A lone arginine, set among aromatic rings and acidic side chains, marked the largely helical site on the target, a DUF5063 domain-containing protein from Gammaproteobacteria.

The target sequence was: MSPQIEELQALARNYCELVESLQEGNTQWLQEVAGLLPRLHAAVAALNLPTPRNCHYTAADLDARFELYTYLRQLLGERDSYWMEYDVAGDGQSMSGSLADDLTDIYCELKSGLNMLDGHPQRAVEGWHLGFHLHWGQHLLDAERHLYDLNARNQLAT

The starting design, a 65-residue minibinder, was: DFNAREIIQYSKEFIKVIEKLARAIKNGDSKKEIRRLLEMIEYYARKLRRLSKQLYREFRARFLQ

Structure prediction before any mutation:
């Protein structure tokens, strides 16, 4: 297994474990997330894999996803929302974004791959790679940008 | 068609939540439950808008360029 794939798997585990342990009152969690996401981004971007031909789709547990989203939104409070411009070259729309939504989406995608590792390790990595280019990569970029802005305002600590 | 499948899944759940809200209002359910359902509706609407834009971008890149 390549060093890049090992790093991606370790970062995916670290991120999901951080999210799963938030109820323990970690006041540094957002700083820890802000440090993990750039590393996760570098790890998935470093993959030199061909685009997978077979897209594995797993139906999401939308109730569980919404519960995590609302929990994170509660922790973030006013730090959750941000404006973003979407498709500036096309129609140039502004949209409201949510850091809780970004972090939840990343969690769900990474966790889905972690659940595959014992039986289908290659499919897990291919799923993360394809999903990064089609879906959760934009959430990762949006989260990194907003966390940068929060840090500039000294709002990562709670 | 990855994003299209998600849109279908979220659309089905969005309809279910709206029906649940209608029943909650008719039955006089708690203010807390009604607020929760309204928050779910807002969340699903935002997800669908984002997914729709992602789908359009992917469609344009693959079929219209």
């Amino acid at each position: 297994m390549s060093p890049q794939i090992e790093e991606l798997q370790a970062l995916a585990r670290n991120y999901c474990e951080l999210v799963e342990s938030l109820q323990e009152g970690n006041t540094q969690w957002l700083q820890e997330v802000a440090g993990l996401l750039p590393r996760l981004h570098a790890a998935v971007a470093a993959l030199n894999l061909p685009t997978p031909r077979n897209c594995h789709y797993t139906a999401a547990d939308l109730d569980a996803r919404f519960e995590l989203y609302t929990y994170l939104r509660q922790l973030l409070g006013e730090r959750d929302s941000y404006w973003m411009e979407y498709d500036v070259a096309g129609d140039g729309q502004s949209m409201s974004g949510s850091l809780a939504d970004d972090l939840t989406d990343i969690y769900c995608e990474l966790k889905s791959g972690l659940n595959m590792l014992d039986g289908h390790p290659q499919r897990a990595v291919e799923g993360w790679h394809l999903g990064f280019h089609l879906h959760w990569g934009q959430h990762l970029l949006d989260a990194e940008r907003h966390l940068y802005d929060l840090n500039a305002r000294n709002q990562l600590a709670t | 068609d990855f994003n299209a499948r998600e849109i279908i899944q979220y659309s089905k759940e969005f309809i279910k939540v709206i029906e649940k809200l209608a029943r909650a209002i008719k039955n006089g359910d708690s203010k807390k439950e009604i607020r929760r359902l309204l928050e779910m509706i807002e969340y699903y609407a935002r997800k669908l808008r984002r997914l729709s834009k992602q789908l359009y971008r992917e469609f344009r890149a693959r079929f219209l360029q």

All structures and binding changes described here were computed, not measured. The starting design, which could not be placed reliably on the target, was the first incumbent, the best design so far. Each mutant was made from the incumbent and compared with it.

With M40A+R60K, predicted binding was essentially unchanged. Both mutations lay in the binder's second helix, where A40 rested against target F66 and K60 found no lasting partner. With no reliable starting pose, there were no earlier contacts to compare, and neither mutation was kept.

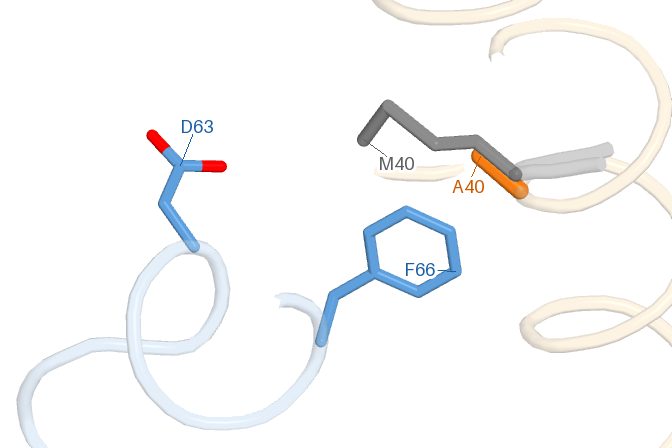
Binder mutation M40A near target D63 and F66, with the old side chain gray, the new one orange and target residues blue. Dashes in these pictures mark polar contacts in a single prediction; the description keeps to bonds found in a majority of the models.

F2Y+E13H improved predicted binding and became the incumbent. In the first helix, Y2 hydrogen-bonded to target E109 and lay against G131, L134 and H135, while binder H13 touched target L62 and hydrogen-bonded to D63. Tyrosine offered a hydroxyl that phenylalanine lacked, and histidine removed a negative charge near an aspartate, so either could have helped.

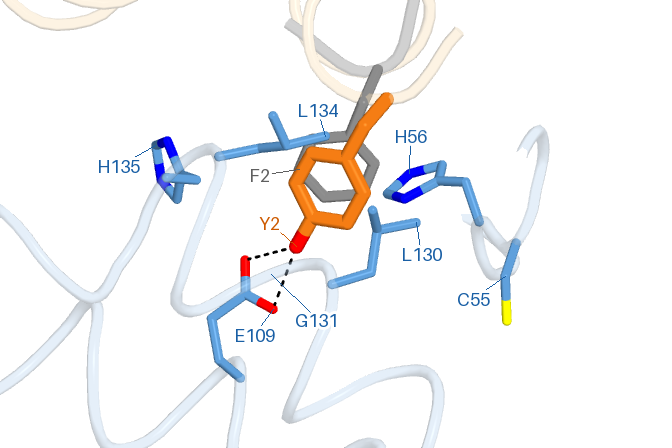
F2Y with target residues including E109, G131, L134 and H135.

K47Q+R60E left predicted affinity about the same and was set aside. Binder K47 had formed salt bridges with target D101 and D105 and a hydrogen bond to H139; glutamine only hydrogen-bonded to D101. Binder position 60 lost its salt bridge to target D87. Relief of the repulsion between K47 and target R65 may have offset these losses.

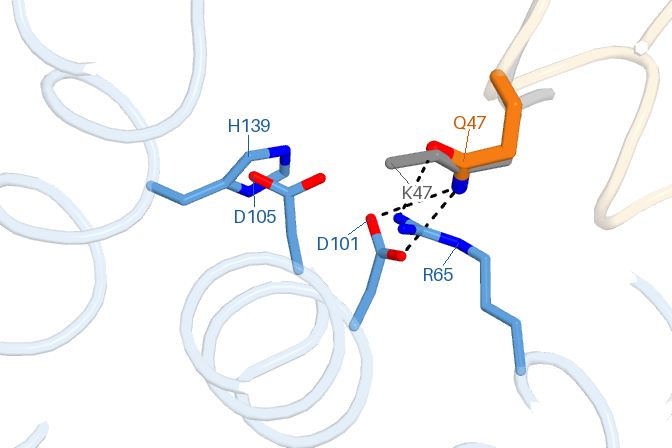
K47Q among target R65, D101, D105 and H139.

Predicted affinity decreased with M40I+K47Y, and the incumbent stayed. Binder M40 had leaned on target F66, and K47 had paired with the target's aspartates. The mutant could not be positioned with confidence, so its contacts offered no explanation.

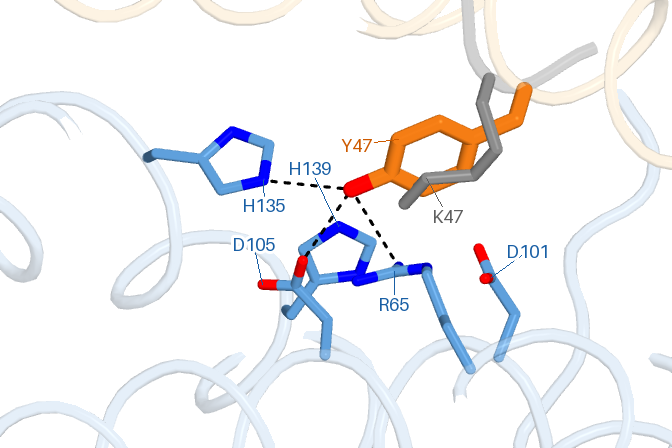
K47Y with target R65, D101, D105, H135 and H139.

K47Y+Q54Y came out about level in the prediction and was not adopted. Y47 exchanged the lysine's salt bridges for packing and for hydrogen bonds to target R65, D105 and H135. Further along the second helix, Y54 lost the glutamine's hydrogen bonds to target H135 but lay against H135 and Q138. Tyrosine was thus tolerable at position 47, casting suspicion on M40I in the previous mutant, although Q54Y might have compensated here.

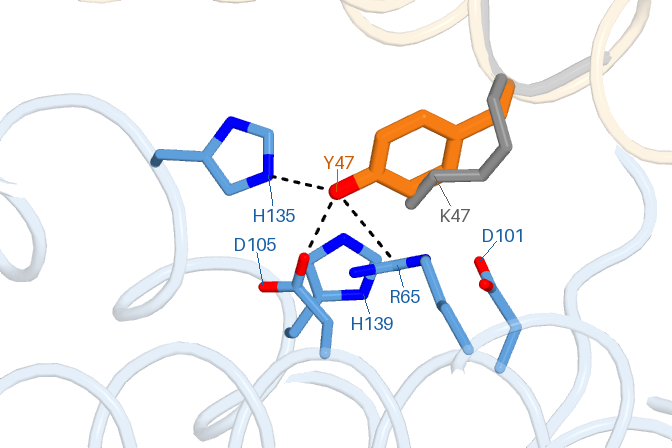
K47Y beside target R65, D101, D105, H135 and H139.

E6M+R36H was expected to enhance affinity, and both mutations were carried forward. Binder E6 had sat close to the like charge of target E109, whereas methionine nestled against target Y57 and H135. In the second helix, R36 had only grazed target F66 and E67, and histidine now packed against F66. Less repulsion and better contact with aromatic rings were both plausible causes.

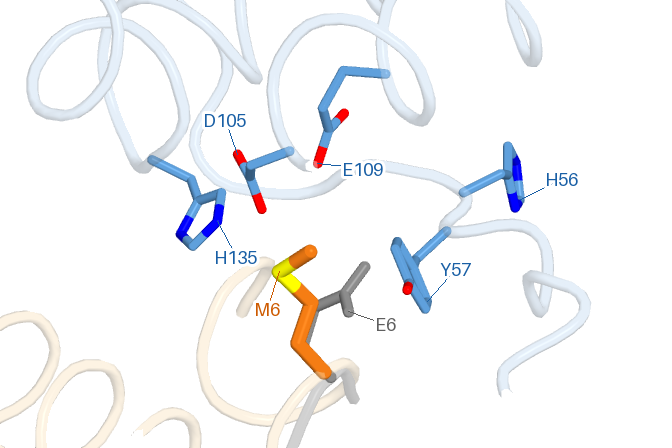
E6M near target residues including Y57, E109 and H135.

Y10F+Y44F came out ahead in the prediction and took over as incumbent. Removing the hydroxyls cost the hydrogen bonds from binder Y10 to target R65 and from binder Y44 to the backbone of target L62. Both rings stayed on L62, however, with F10 newly reaching target Y57 and F44 reaching target F66. This patch appeared to value nonpolar contact above those hydrogen bonds, perhaps because burying a hydroxyl means stripping away its water.

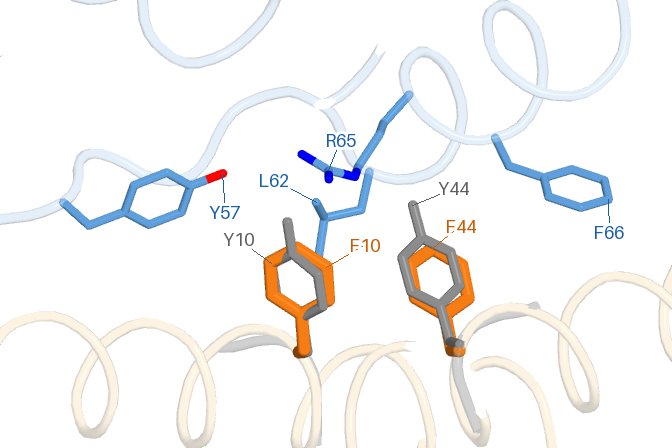
Y10F and Y44F with target Y57, L62, R65 and F66.

Y43R+L51M sharply reduced predicted binding and was discarded. In the second helix, Y43 had lain against target F66 and Y69 and hydrogen-bonded to R65 and D101, while binder L51 had merely brushed target H135. The mutant had no dependable pose. Replacing a well-connected ring with a positive charge near target R65 seemed the likelier cause, though the mutations were not separated.

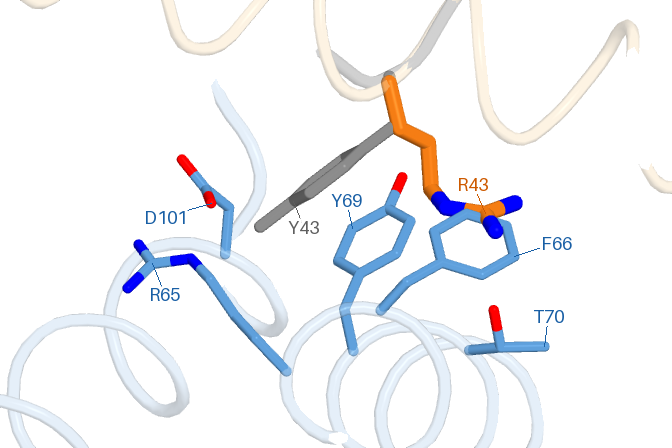
Y43R, laid onto the earlier design's pose, with target R65, F66, Y69, T70 and D101.

R46I+K47N made no appreciable difference to predicted binding, so the incumbent remained. Binder position 46 lost a hydrogen bond to target Y69 but escaped the like charge of target R73. N47 gave up the lysine's salt bridges and hydrogen-bonded to target R65. Lost attraction and relieved repulsion may again have cancelled.

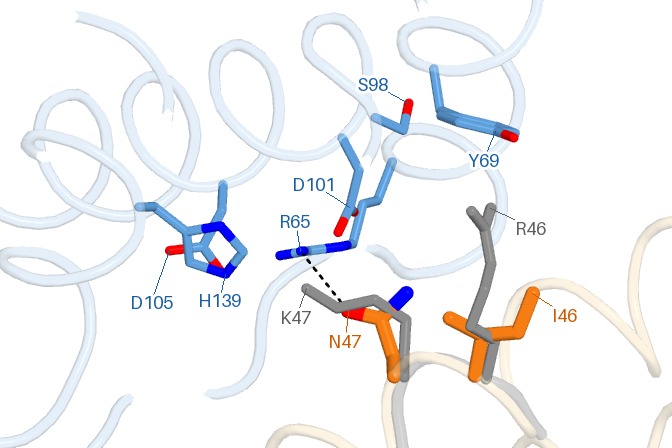
K47N and R46I with target residues including R65, Y69, D101 and D105.

Predicted affinity held roughly steady with R50D+R57L, which was not retained. Binder R50 had formed salt bridges with target D102 and D142, whereas aspartate sat near the like charge of D101. Binder position 57 was peripheral before and after. The contacts did not explain why the charge reversal cost so little.

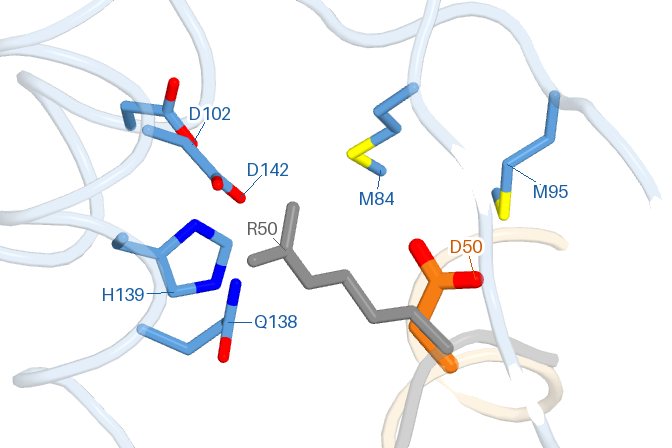
R50D near target residues including D102, H139 and D142.

F10D+M40F was predicted to destabilize the complex severely and was rejected. D10 gained a salt bridge with target R65 but surrendered the ring's packing against Y57, L62 and R65. Binder F40 still touched target F66, while binder F44 lost contact with it. An ion pair was probably a poor substitute for a ring in this hydrophobic patch, although the bulkier residue at position 40 may have contributed.

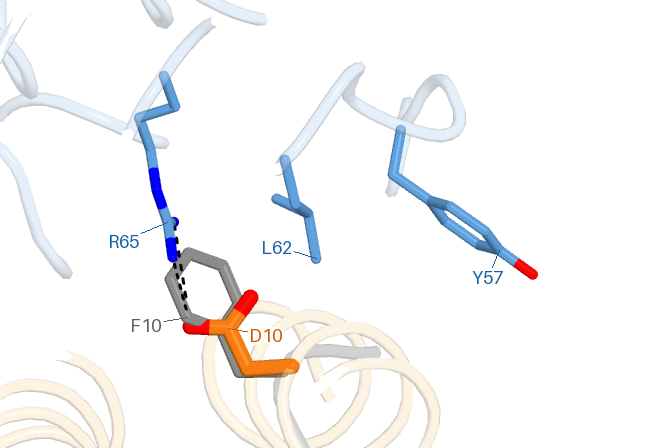
F10D with target Y57, L62 and R65.

R5M+M40W came out behind in the prediction and was dropped. In the first helix, position 5 traded its hydrogen bond and packing with target H56 for contact with Y57. Binder W40 stayed on target F66 and added a hydrogen bond to D63. Losing H56 or accommodating the large indole might have outweighed the new contacts.

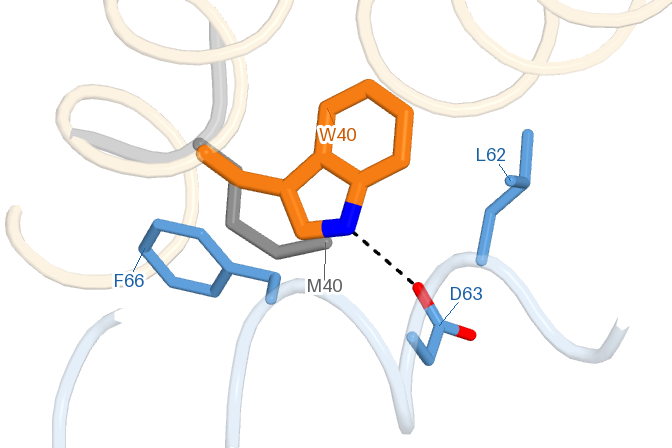
M40W beside target L62, D63 and F66.

Predicted affinity increased with R5D+Q54E+E58D, the next incumbent. D5 hydrogen-bonded to target H56, as arginine had, and also engaged Y57 through packing and a bond to its backbone. Binder E54 kept a hydrogen bond to the side chain of target H135 and now packed against it. Binder D58 remained on target L134 and gained a salt bridge with target R53. Carboxylates plausibly suited these hydrogen-bond donors, but no single mutation could be credited.

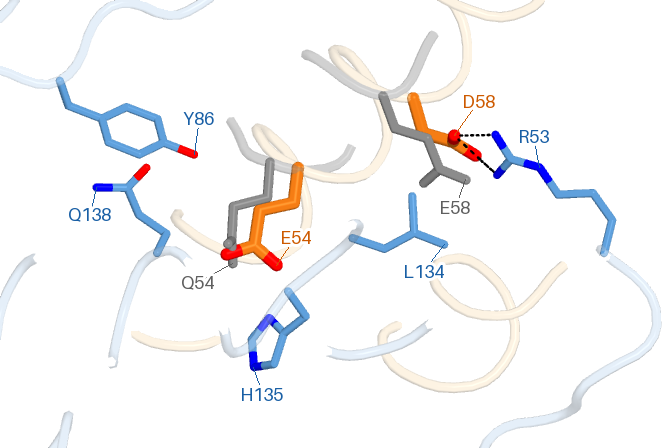
Q54E and E58D with target R53, Y86, L134, H135 and Q138.

D1H+D5Q was expected to reduce affinity and was not kept. At the binder's N terminus, D1 had skimmed target R53, C55 and H56, while histidine made no persistent contact. Q5 retained the bond to the backbone of target Y57 but lost the one to H56, and the salt bridge from binder D58 to target R53 disappeared. Negative charge may have been useful along this stretch.

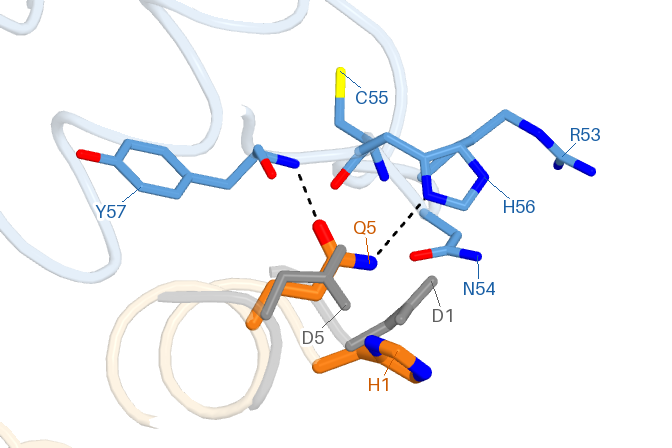
D5Q and D1H alongside target R53, N54, C55, H56 and Y57.

N3L+Y56R was predicted to stabilize the complex and replaced the incumbent. Binder L3 lay against target L134, as asparagine had, but offered a better hydrophobic match. In the second helix, Y56 had lacked a stable partner, whereas arginine formed a salt bridge with target D91. Either change could have accounted for the gain.

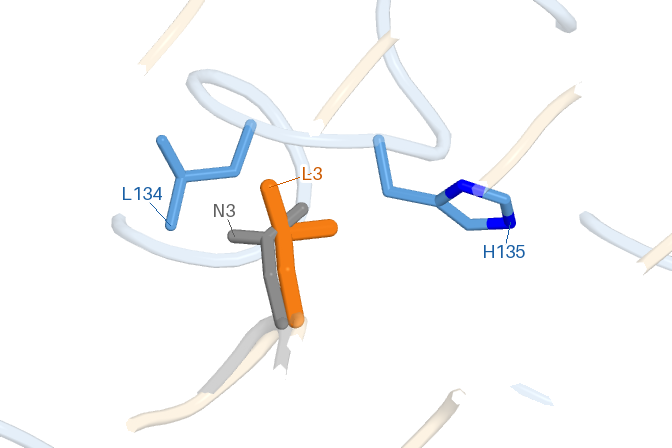
N3L with target L134 and H135.

For K31P+M40A, predicted binding was about unchanged, and the incumbent stood. Binder position 31 made no sustained target contact as lysine or proline. M40 had touched target D63 and F66, and alanine kept only F66. New packing by binder H13 and F44 on those same residues may have made up the difference.

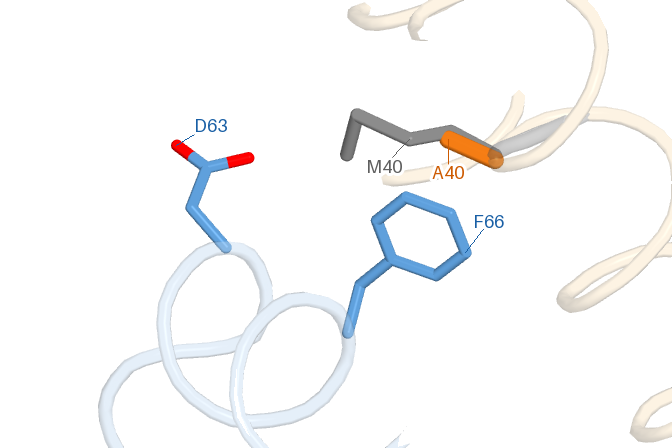
M40A next to target D63 and F66.

The best design overall was therefore the N3L+Y56R mutant, which had accumulated F2Y+N3L+R5D+E6M+Y10F+E13H+R36H+Y44F+Q54E+Y56R+E58D. Its predicted binding was greatly improved over the start, and its interface was modelled with confidence.

Its sequence was: DYLADMIIQFSKHFIKVIEKLARAIKNGDSKKEIRHLLEMIEYFARKLRRLSKELRRDFRARFLQ

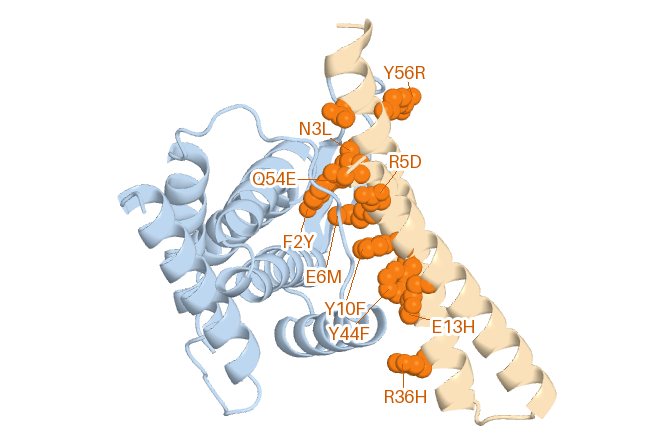
The final complex, with the target pale blue, the binder pale orange and side chains that differ from the start as orange spheres.

The predictions favored a binder that covered the target's nonpolar surfaces with two helices. Binder F10 and F44 met target L62; binder H36, M40 and Y43 gathered on target F66; and binder Y2, L3 and M6 covered target Y57, L134 and H135. Around these, the favored polar residues had specific target partners: Y2 with E109, D5 with H56, H13 with D63, E54 with H135 and R56 with D91. Because mutations always came in groups, these individual preferences remained inferences.

The salt bridges of binder K47, R50 and R60 appeared replaceable, and position 40 accepted alanine. The changes to avoid, as far as the predictions went, were charged residues in place of the rings at binder positions 10 and 43, branched or aromatic side chains at 40, and removal of the aspartates at 1 and 5. Neutral residues were favored over glutamate at 6 and 13, where the binder faced the target's own acids.